Fitting a small helical binder to a MarR family repressor

How does a binder cover a surface where oily and polar groups sit side by side? Hydrophobic side chains benefit from being buried, while polar ones give up their bonds to water and usually need new partners in return. This site on the 2-MHQ and catechol-resistance regulon repressor, a MarR family transcriptional regulator from Eubacteriales, presents both kinds along its helices and loops.

The target sequence is: MIELKLIIGLNRTVNKINRKTAFLCKQNGLTLSQFAVLEALYHKGDMSVGSVKDSILSTDGTIPVVVGNLVKNGFITKRKASNDKRSNILSLTEKGRDIIKKVYPMNEKLIVEELARLKDYEKEELLRLLKKLGS

The starting design is a 68-residue minibinder: SKNISPEDKRILRKLKKKIKKTIDRLYSLFIEAKKNNSDKVRKQIRKLIKRLFQLDFEYNEKLATHSN

The two are predicted to dock like this:
């Protein structure tokens, strides 16, 4: 069944990268979930906790702990949203920005290495197909 | 590198079993979808795909946290 083979293949590729990323994060004092939150804030700017939950793969049950530890360690700040006081807005601190600027390029190299078995035109074709599936 | 504790090995084994079970259920649901491609079956497939990716994410995070 080709459809299931495609889903399993995509999952296995992502899993290989996540394993390497998780180890890189550990070497830099971060969990994979913490890195995912910092990366989201770095690229998208300030985000509500709900938006962070929607943008990362970590389960809903772990996000309060991940956010709490990031605040405790000085990587992010949390404030109440002006339009919904039950919602919290997360922001990178200078320390949070510094660590993501260090780790993100290392992770980018891991991804480039993992995908290096594809020729450039194969990467372009895969990207085109993934965009087609996501439209 | 340190050895993974017996408790952490149990947790990792449980996650791997959940991953395998999720893949097996996806296989069964894709077979069912070819016979009866209802909205209910499609919703279950999407839910299990998300769960599969979440379980693998958790596995790798746990493995790295307790690997030295």

From the binder's first helix, Y27, F30 and K34 meet the target's N-terminal end. The second helix supplies most of the remaining interface, running from I49, against target I7, to A64 and T65, beside target K26. Each step makes one or more substitutions in the baseline, the best design so far. All structures here are models, and the changes in binding are computed estimates that no experiment has tested.

What happens when the binder takes F53Y and L63S together? Predicted affinity is far lower. Binder F53 sits against target L10, N11 and V14, while L63 only grazes target R19. The variant cannot be placed reliably, so its new contacts are unknown. Adding a hydroxyl to a packed ring could be costly, but this pair does not separate the two effects.

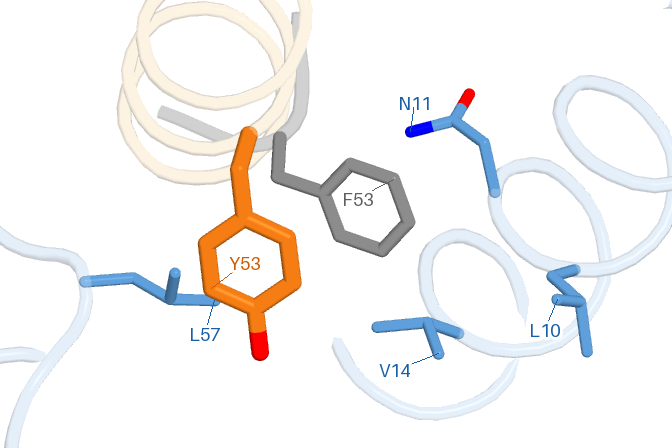
F53Y, with the variant laid onto the earlier design's pose, shows the old side chain in gray, the new one in orange and target L10, N11, V14 and L57 in blue. Each close-up shows one of several predicted models, with close polar atoms joined by dashes; only those that persist from model to model count as bonds in the text.

How do L52Q and N68L fare? They are predicted to impair binding. Binder L52, in the second helix, rests on target N11, and the terminal N68 hardly reaches target K26. The variant's position is uncertain, so the loss of leucine's nonpolar packing is only a possible cause.

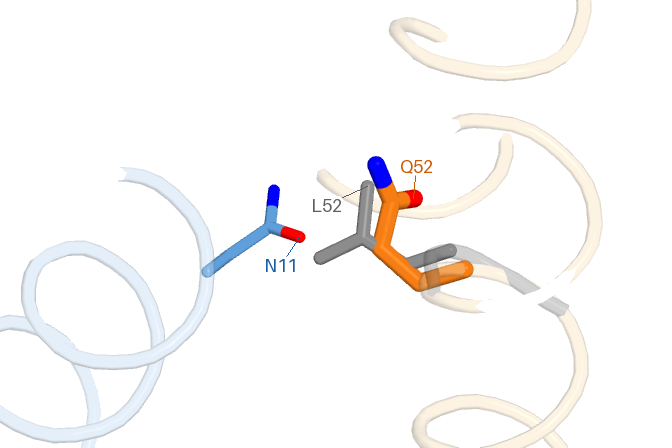
L52Q is shown beside target N11.

What does D56S do, a turn further along the helix? It is predicted to improve binding greatly and becomes the baseline. Aspartate and serine both hydrogen-bond to target N11, and binder N60 even loses its packing on target N18, so the contacts alone do not explain the gain. Perhaps a small, neutral serine supplies the bond without the cost of partly burying a charge.

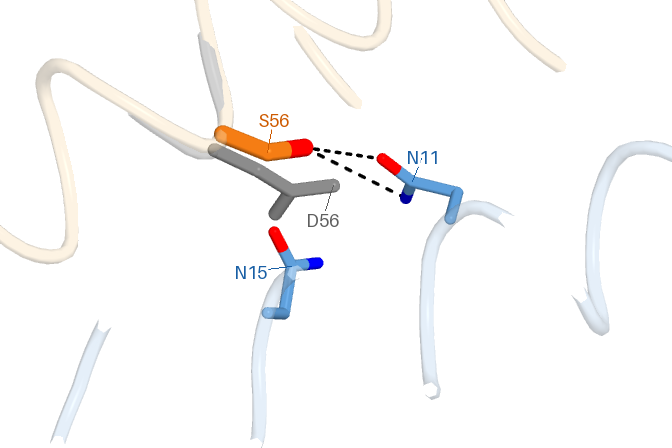
D56S is shown with target N11 and N15.

Does shortening an acidic side chain with E61D matter? Predicted affinity is about the same, and the baseline stays. Both residues hydrogen-bond to the backbone of target L32 and S33 and to the S33 side chain. Aspartate gives up target T31, and binder N60 loses a bond to target R19, which suggests those interactions are dispensable.

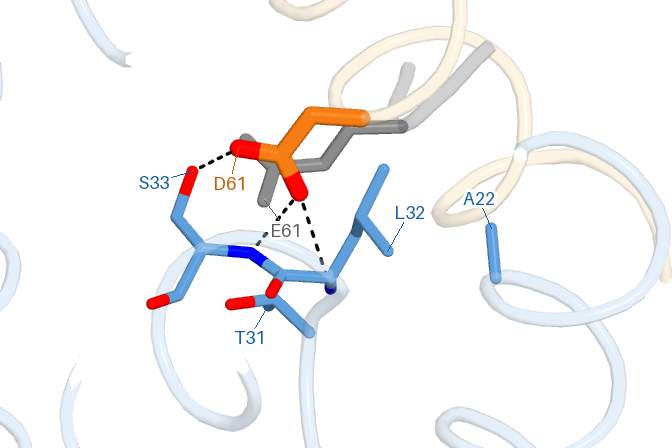
E61D appears with target A22, T31, L32 and S33.

What about F53Q? This substitution is predicted to impair binding severely. A flexible, polar amide replaces the ring that lies on target L10, N11 and V14, and no dependable bound arrangement emerges. Glutamine probably makes a poor cover for the leucine and valine.

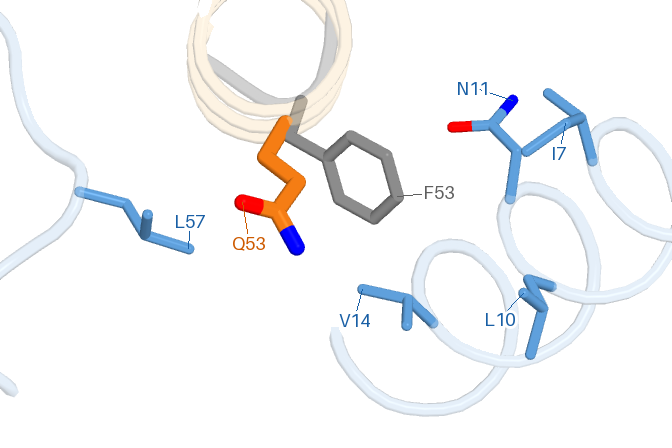
F53Q is shown among target I7, L10, N11, V14 and L57.

How does the pair L48A and N60Y compare? Predicted affinity is higher, and both are carried forward. Binder N60 hydrogen-bonds to target N15 and R19, whereas tyrosine packs against them, and binder E61 loses its bond to target T31. Position 48 has no consistent target contact as either residue. The broad ring may suit these polar side chains, but the alanine could also contribute indirectly.

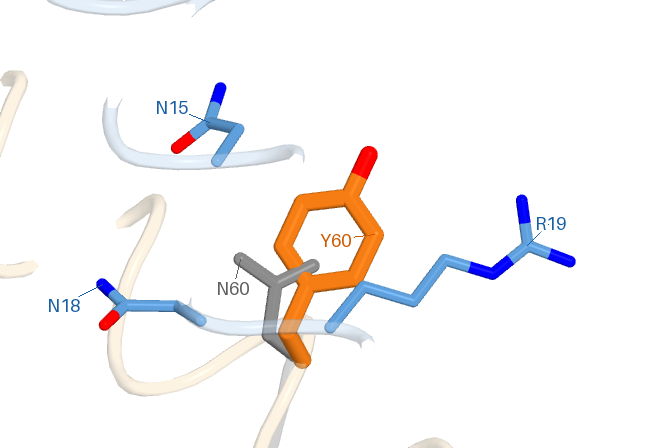
N60Y is shown with target N15, N18 and R19.

What follows from D8G, early in the first helix? It is predicted to improve binding and joins the baseline. Neither residue keeps up a contact with the target. Elsewhere, binder L63 gains packing on target F23 while binder K34 leaves target M1. The binder may settle a little differently, though the contacts offer no clear cause.

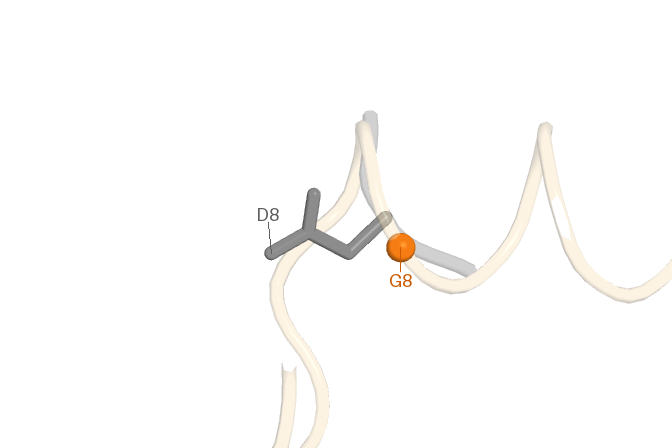
D8G is shown with no target residue close enough to draw.

What if E61N is combined with N68Y? Predicted binding is essentially unchanged, so neither is kept. Asparagine no longer touches target T31 but preserves the hydrogen bonds to L32 and S33, suggesting that position 61 can work without a charge. At the binder's tail, tyrosine loses asparagine's faint contact with target K26.

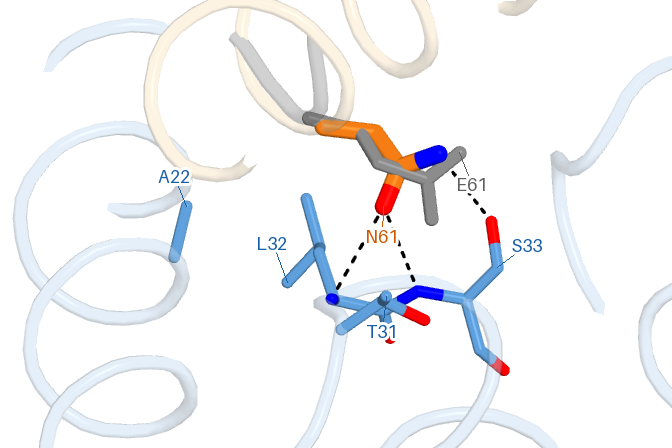
E61N appears beside target A22, T31, L32 and S33.

How does the second helix respond to E58D? Predicted affinity holds level, and E58 stays. Glutamate only brushes target T59, while aspartate hydrogen-bonds to both its backbone and side chain. Binder I31 also loses contact with target M1. The new bonds may do little more than replace bonds to water.

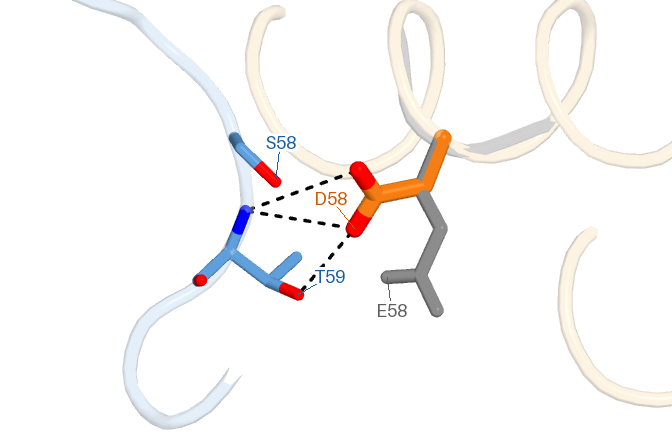
E58D is shown with target S58 and T59.

What comes of A64W, near the end of that helix? Predicted affinity is lower. Alanine fits against target A22 and F23 and bonds to K26 through its backbone. Tryptophan keeps these contacts, packs on target R19 and K26, and bonds to the R19 backbone. Binder E61 regains its bond to target T31, but L63 shifts from target F23 to R19, and binder S67 also leaves F23. The bulky ring plausibly displaces its neighbors.

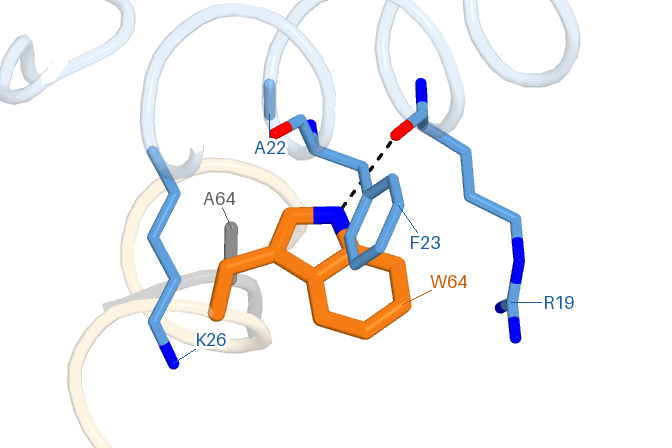
A64W is shown among target R19, A22, F23 and K26.

And L52K together with S56F? The pair is predicted to impair binding sharply. In the baseline both positions meet target N11, leucine by packing and serine by a hydrogen bond. The variant has no trustworthy placement. A new charge or a large ring unable to make that bond could each disrupt this spot.

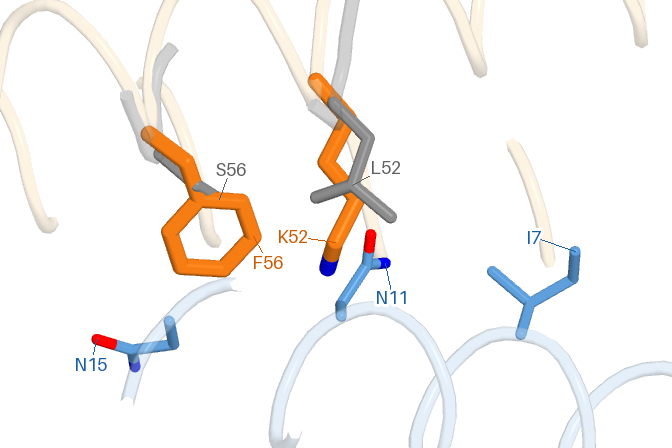
S56F and L52K are shown with target I7, N11 and N15.

Does N68Q make a difference? Predicted affinity barely moves, and the baseline is retained. The longer amide, like the shorter one, only skims target K26, as might be expected of a loose chain end.

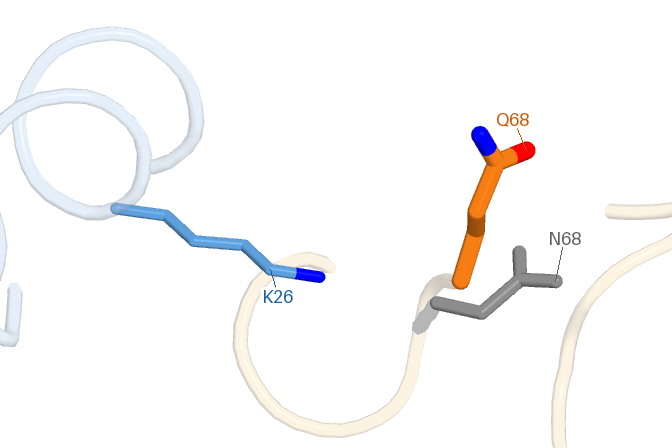
N68Q appears near target K26.

What is the effect of L63V? It is predicted to be roughly neutral for binding and is not adopted. Leucine and valine both lean on target F23, so the smaller hydrophobic group appears sufficient.

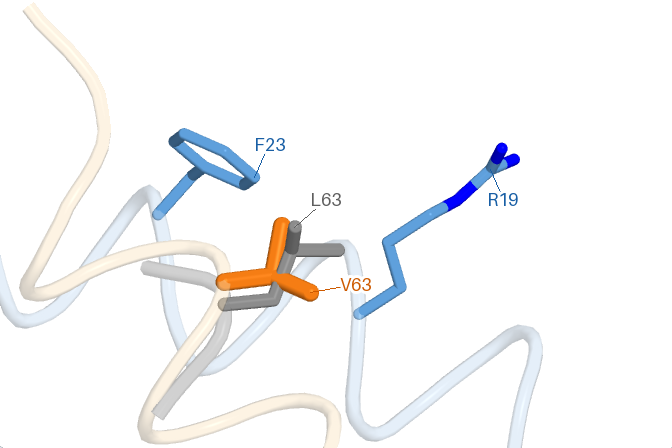
L63V is shown with target R19 and F23.

What about removing one carbon with I49V? Predicted affinity is similar, and I49 remains. Valine maintains the packing on target I7, and the loss of binder I31's contact with target M1 has no evident cost.

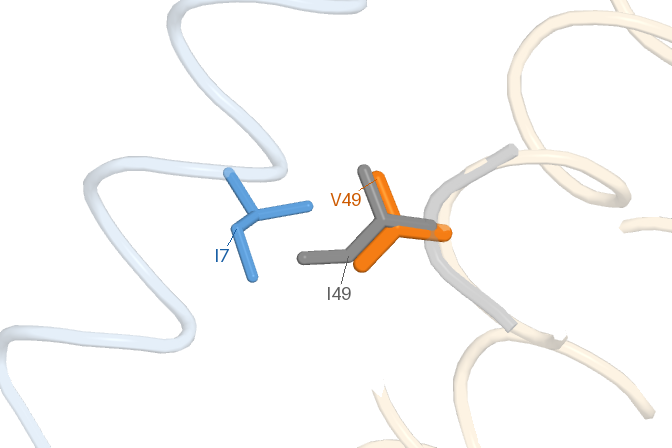
I49V is shown beside target I7.

How do Y60I and N68Q perform together? They leave predicted binding about where it is, and the baseline stands. Isoleucine covers target N15, N18 and R19 as tyrosine does, while position 68 stays at the fringe of target K26. Binder E61 recovers its bond to target T31, and binder L63, A64 and S67 lose target F23. Since N68Q alone changes little, position 60 seems not to require an aromatic ring.

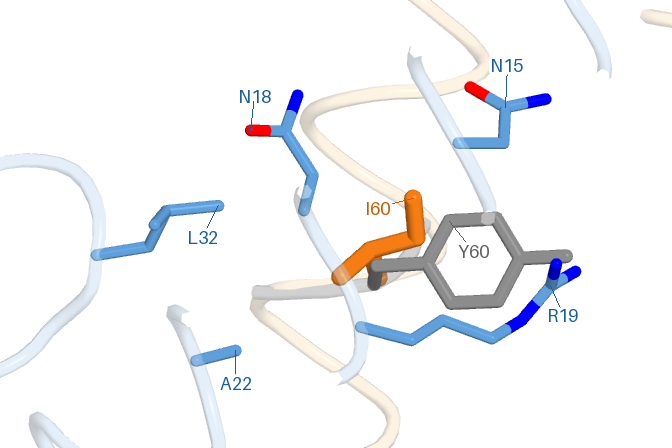
Y60I appears with target N15, N18, R19, A22 and L32.

What does F53Y do on its own? It is predicted to impair binding. Tyrosine hydrogen-bonds to the backbone of target I7 and N11 and still packs on N11, but it loses phenylalanine's contacts with L10 and V14. Binder K34 also replaces I31 against target M1. The new bonds apparently fail to repay the lost hydrophobic packing.

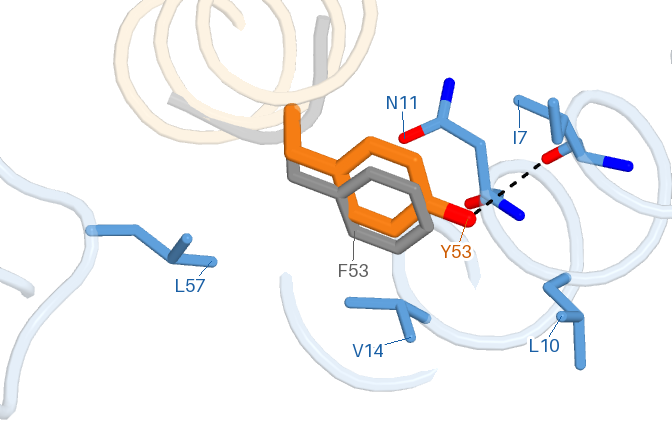
F53Y is shown among target I7, L10, N11, V14 and L57.

What happens with a new tyrosine in each helix, F30Y and E61Y? Predicted affinity is much lower. Binder F30 nestles among target M1, E3, L4 and I7, and E61 bonds to target L32 and S33. The variant's binding geometry is unresolved. A buried hydroxyl at 30, an oversized ring at 61 or both could be responsible.

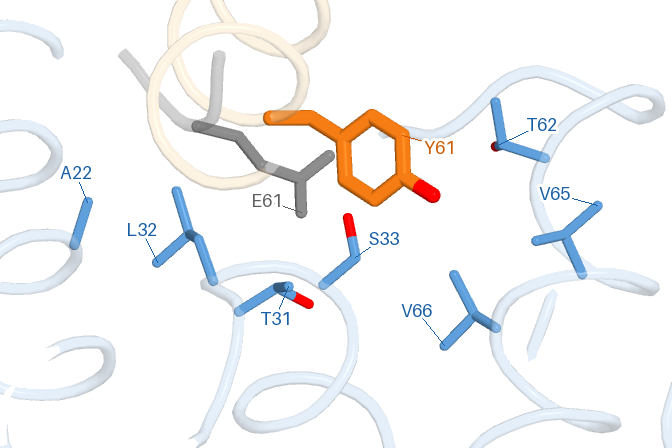
E61Y is shown with target A22, T31, L32, S33, T62, V65 and V66.

Does moving a side-chain branch with L26I change anything? There is no appreciable shift in predicted affinity, so L26 stays. This first-helix leucine lightly touches target L4 and I7. Isoleucine packs more definitely on L4, apparently to little effect.

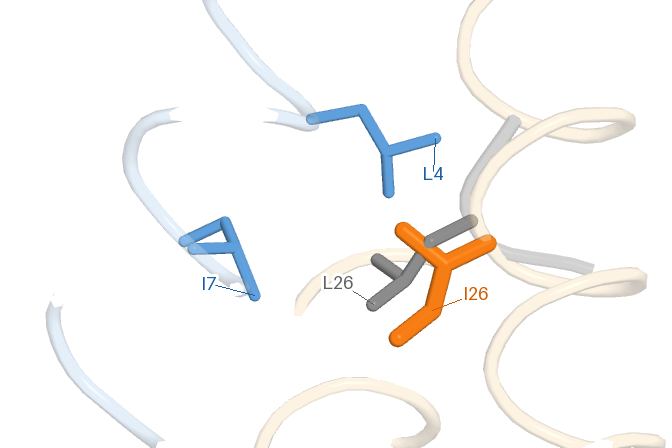
L26I appears beside target L4 and I7.

How does F53H fare? It is predicted to impair binding strongly. Histidine keeps the packing on target N11 but loses L10 and V14, and binder K34 again takes over from I31 at target M1. As with tyrosine and glutamine, the likely problem is a more polar side chain facing a hydrophobic patch.

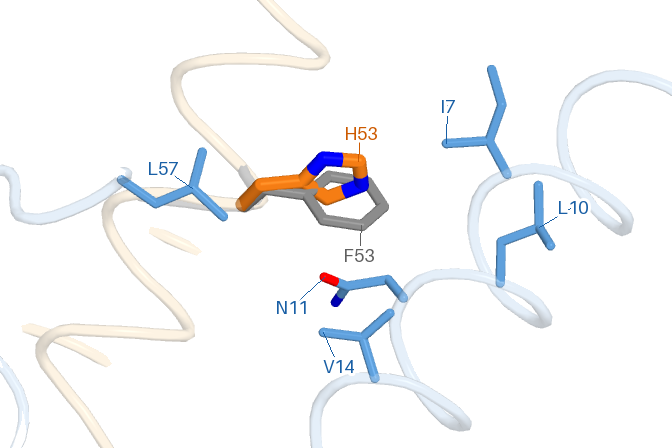
F53H is shown among target I7, L10, N11, V14 and L57.

The best design overall carries D8G, L48A, D56S and N60Y. Its predicted affinity is far higher than that of the start, and its interface is modeled with confidence.

Its sequence is: SKNISPEGKRILRKLKKKIKKTIDRLYSLFIEAKKNNSDKVRKQIRKAIKRLFQLSFEYYEKLATHSN

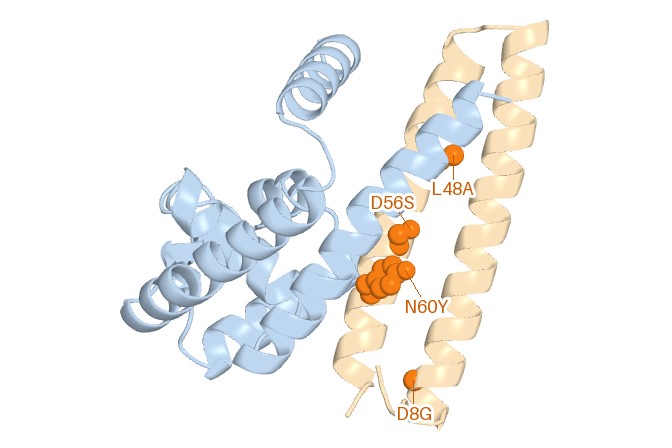
The whole final complex shows the target in pale blue and the binder in pale orange, with side chains that differ from the start as orange spheres.

The predictions favor a binder that covers the target's hydrophobic patches and meets its polar groups with modestly sized partners. The clearest preference is phenylalanine at binder position 53, over target L10 and V14. Around it, binder Y27, F30 and I31 cover the target's N-terminal end, isoleucine or valine at 49 meets target I7, L52 rests on target N11, and F57 lies against target L32, S33, L57 and S58. Most of these surrounding roles are read from the modeled contacts, without a single substitution to test them.

At binder position 56, the predictions strongly prefer small, neutral serine to aspartate as the partner of target N11. Position 61 appears to need a hydrogen-bond acceptor for target L32 and S33, with glutamate, aspartate and asparagine all serving. Tyrosine or isoleucine at 60 can pack across target N15, N18 and R19, and leucine or valine suits 63. Glycine at 8 is favored for reasons the contacts leave open. The predictions argue against polar replacements at 53, tryptophan in place of the small alanine at 64, and charge combined with bulk beside target N11. They also give little reason to chase extra hydrogen bonds, especially at the expense of hydrophobic packing.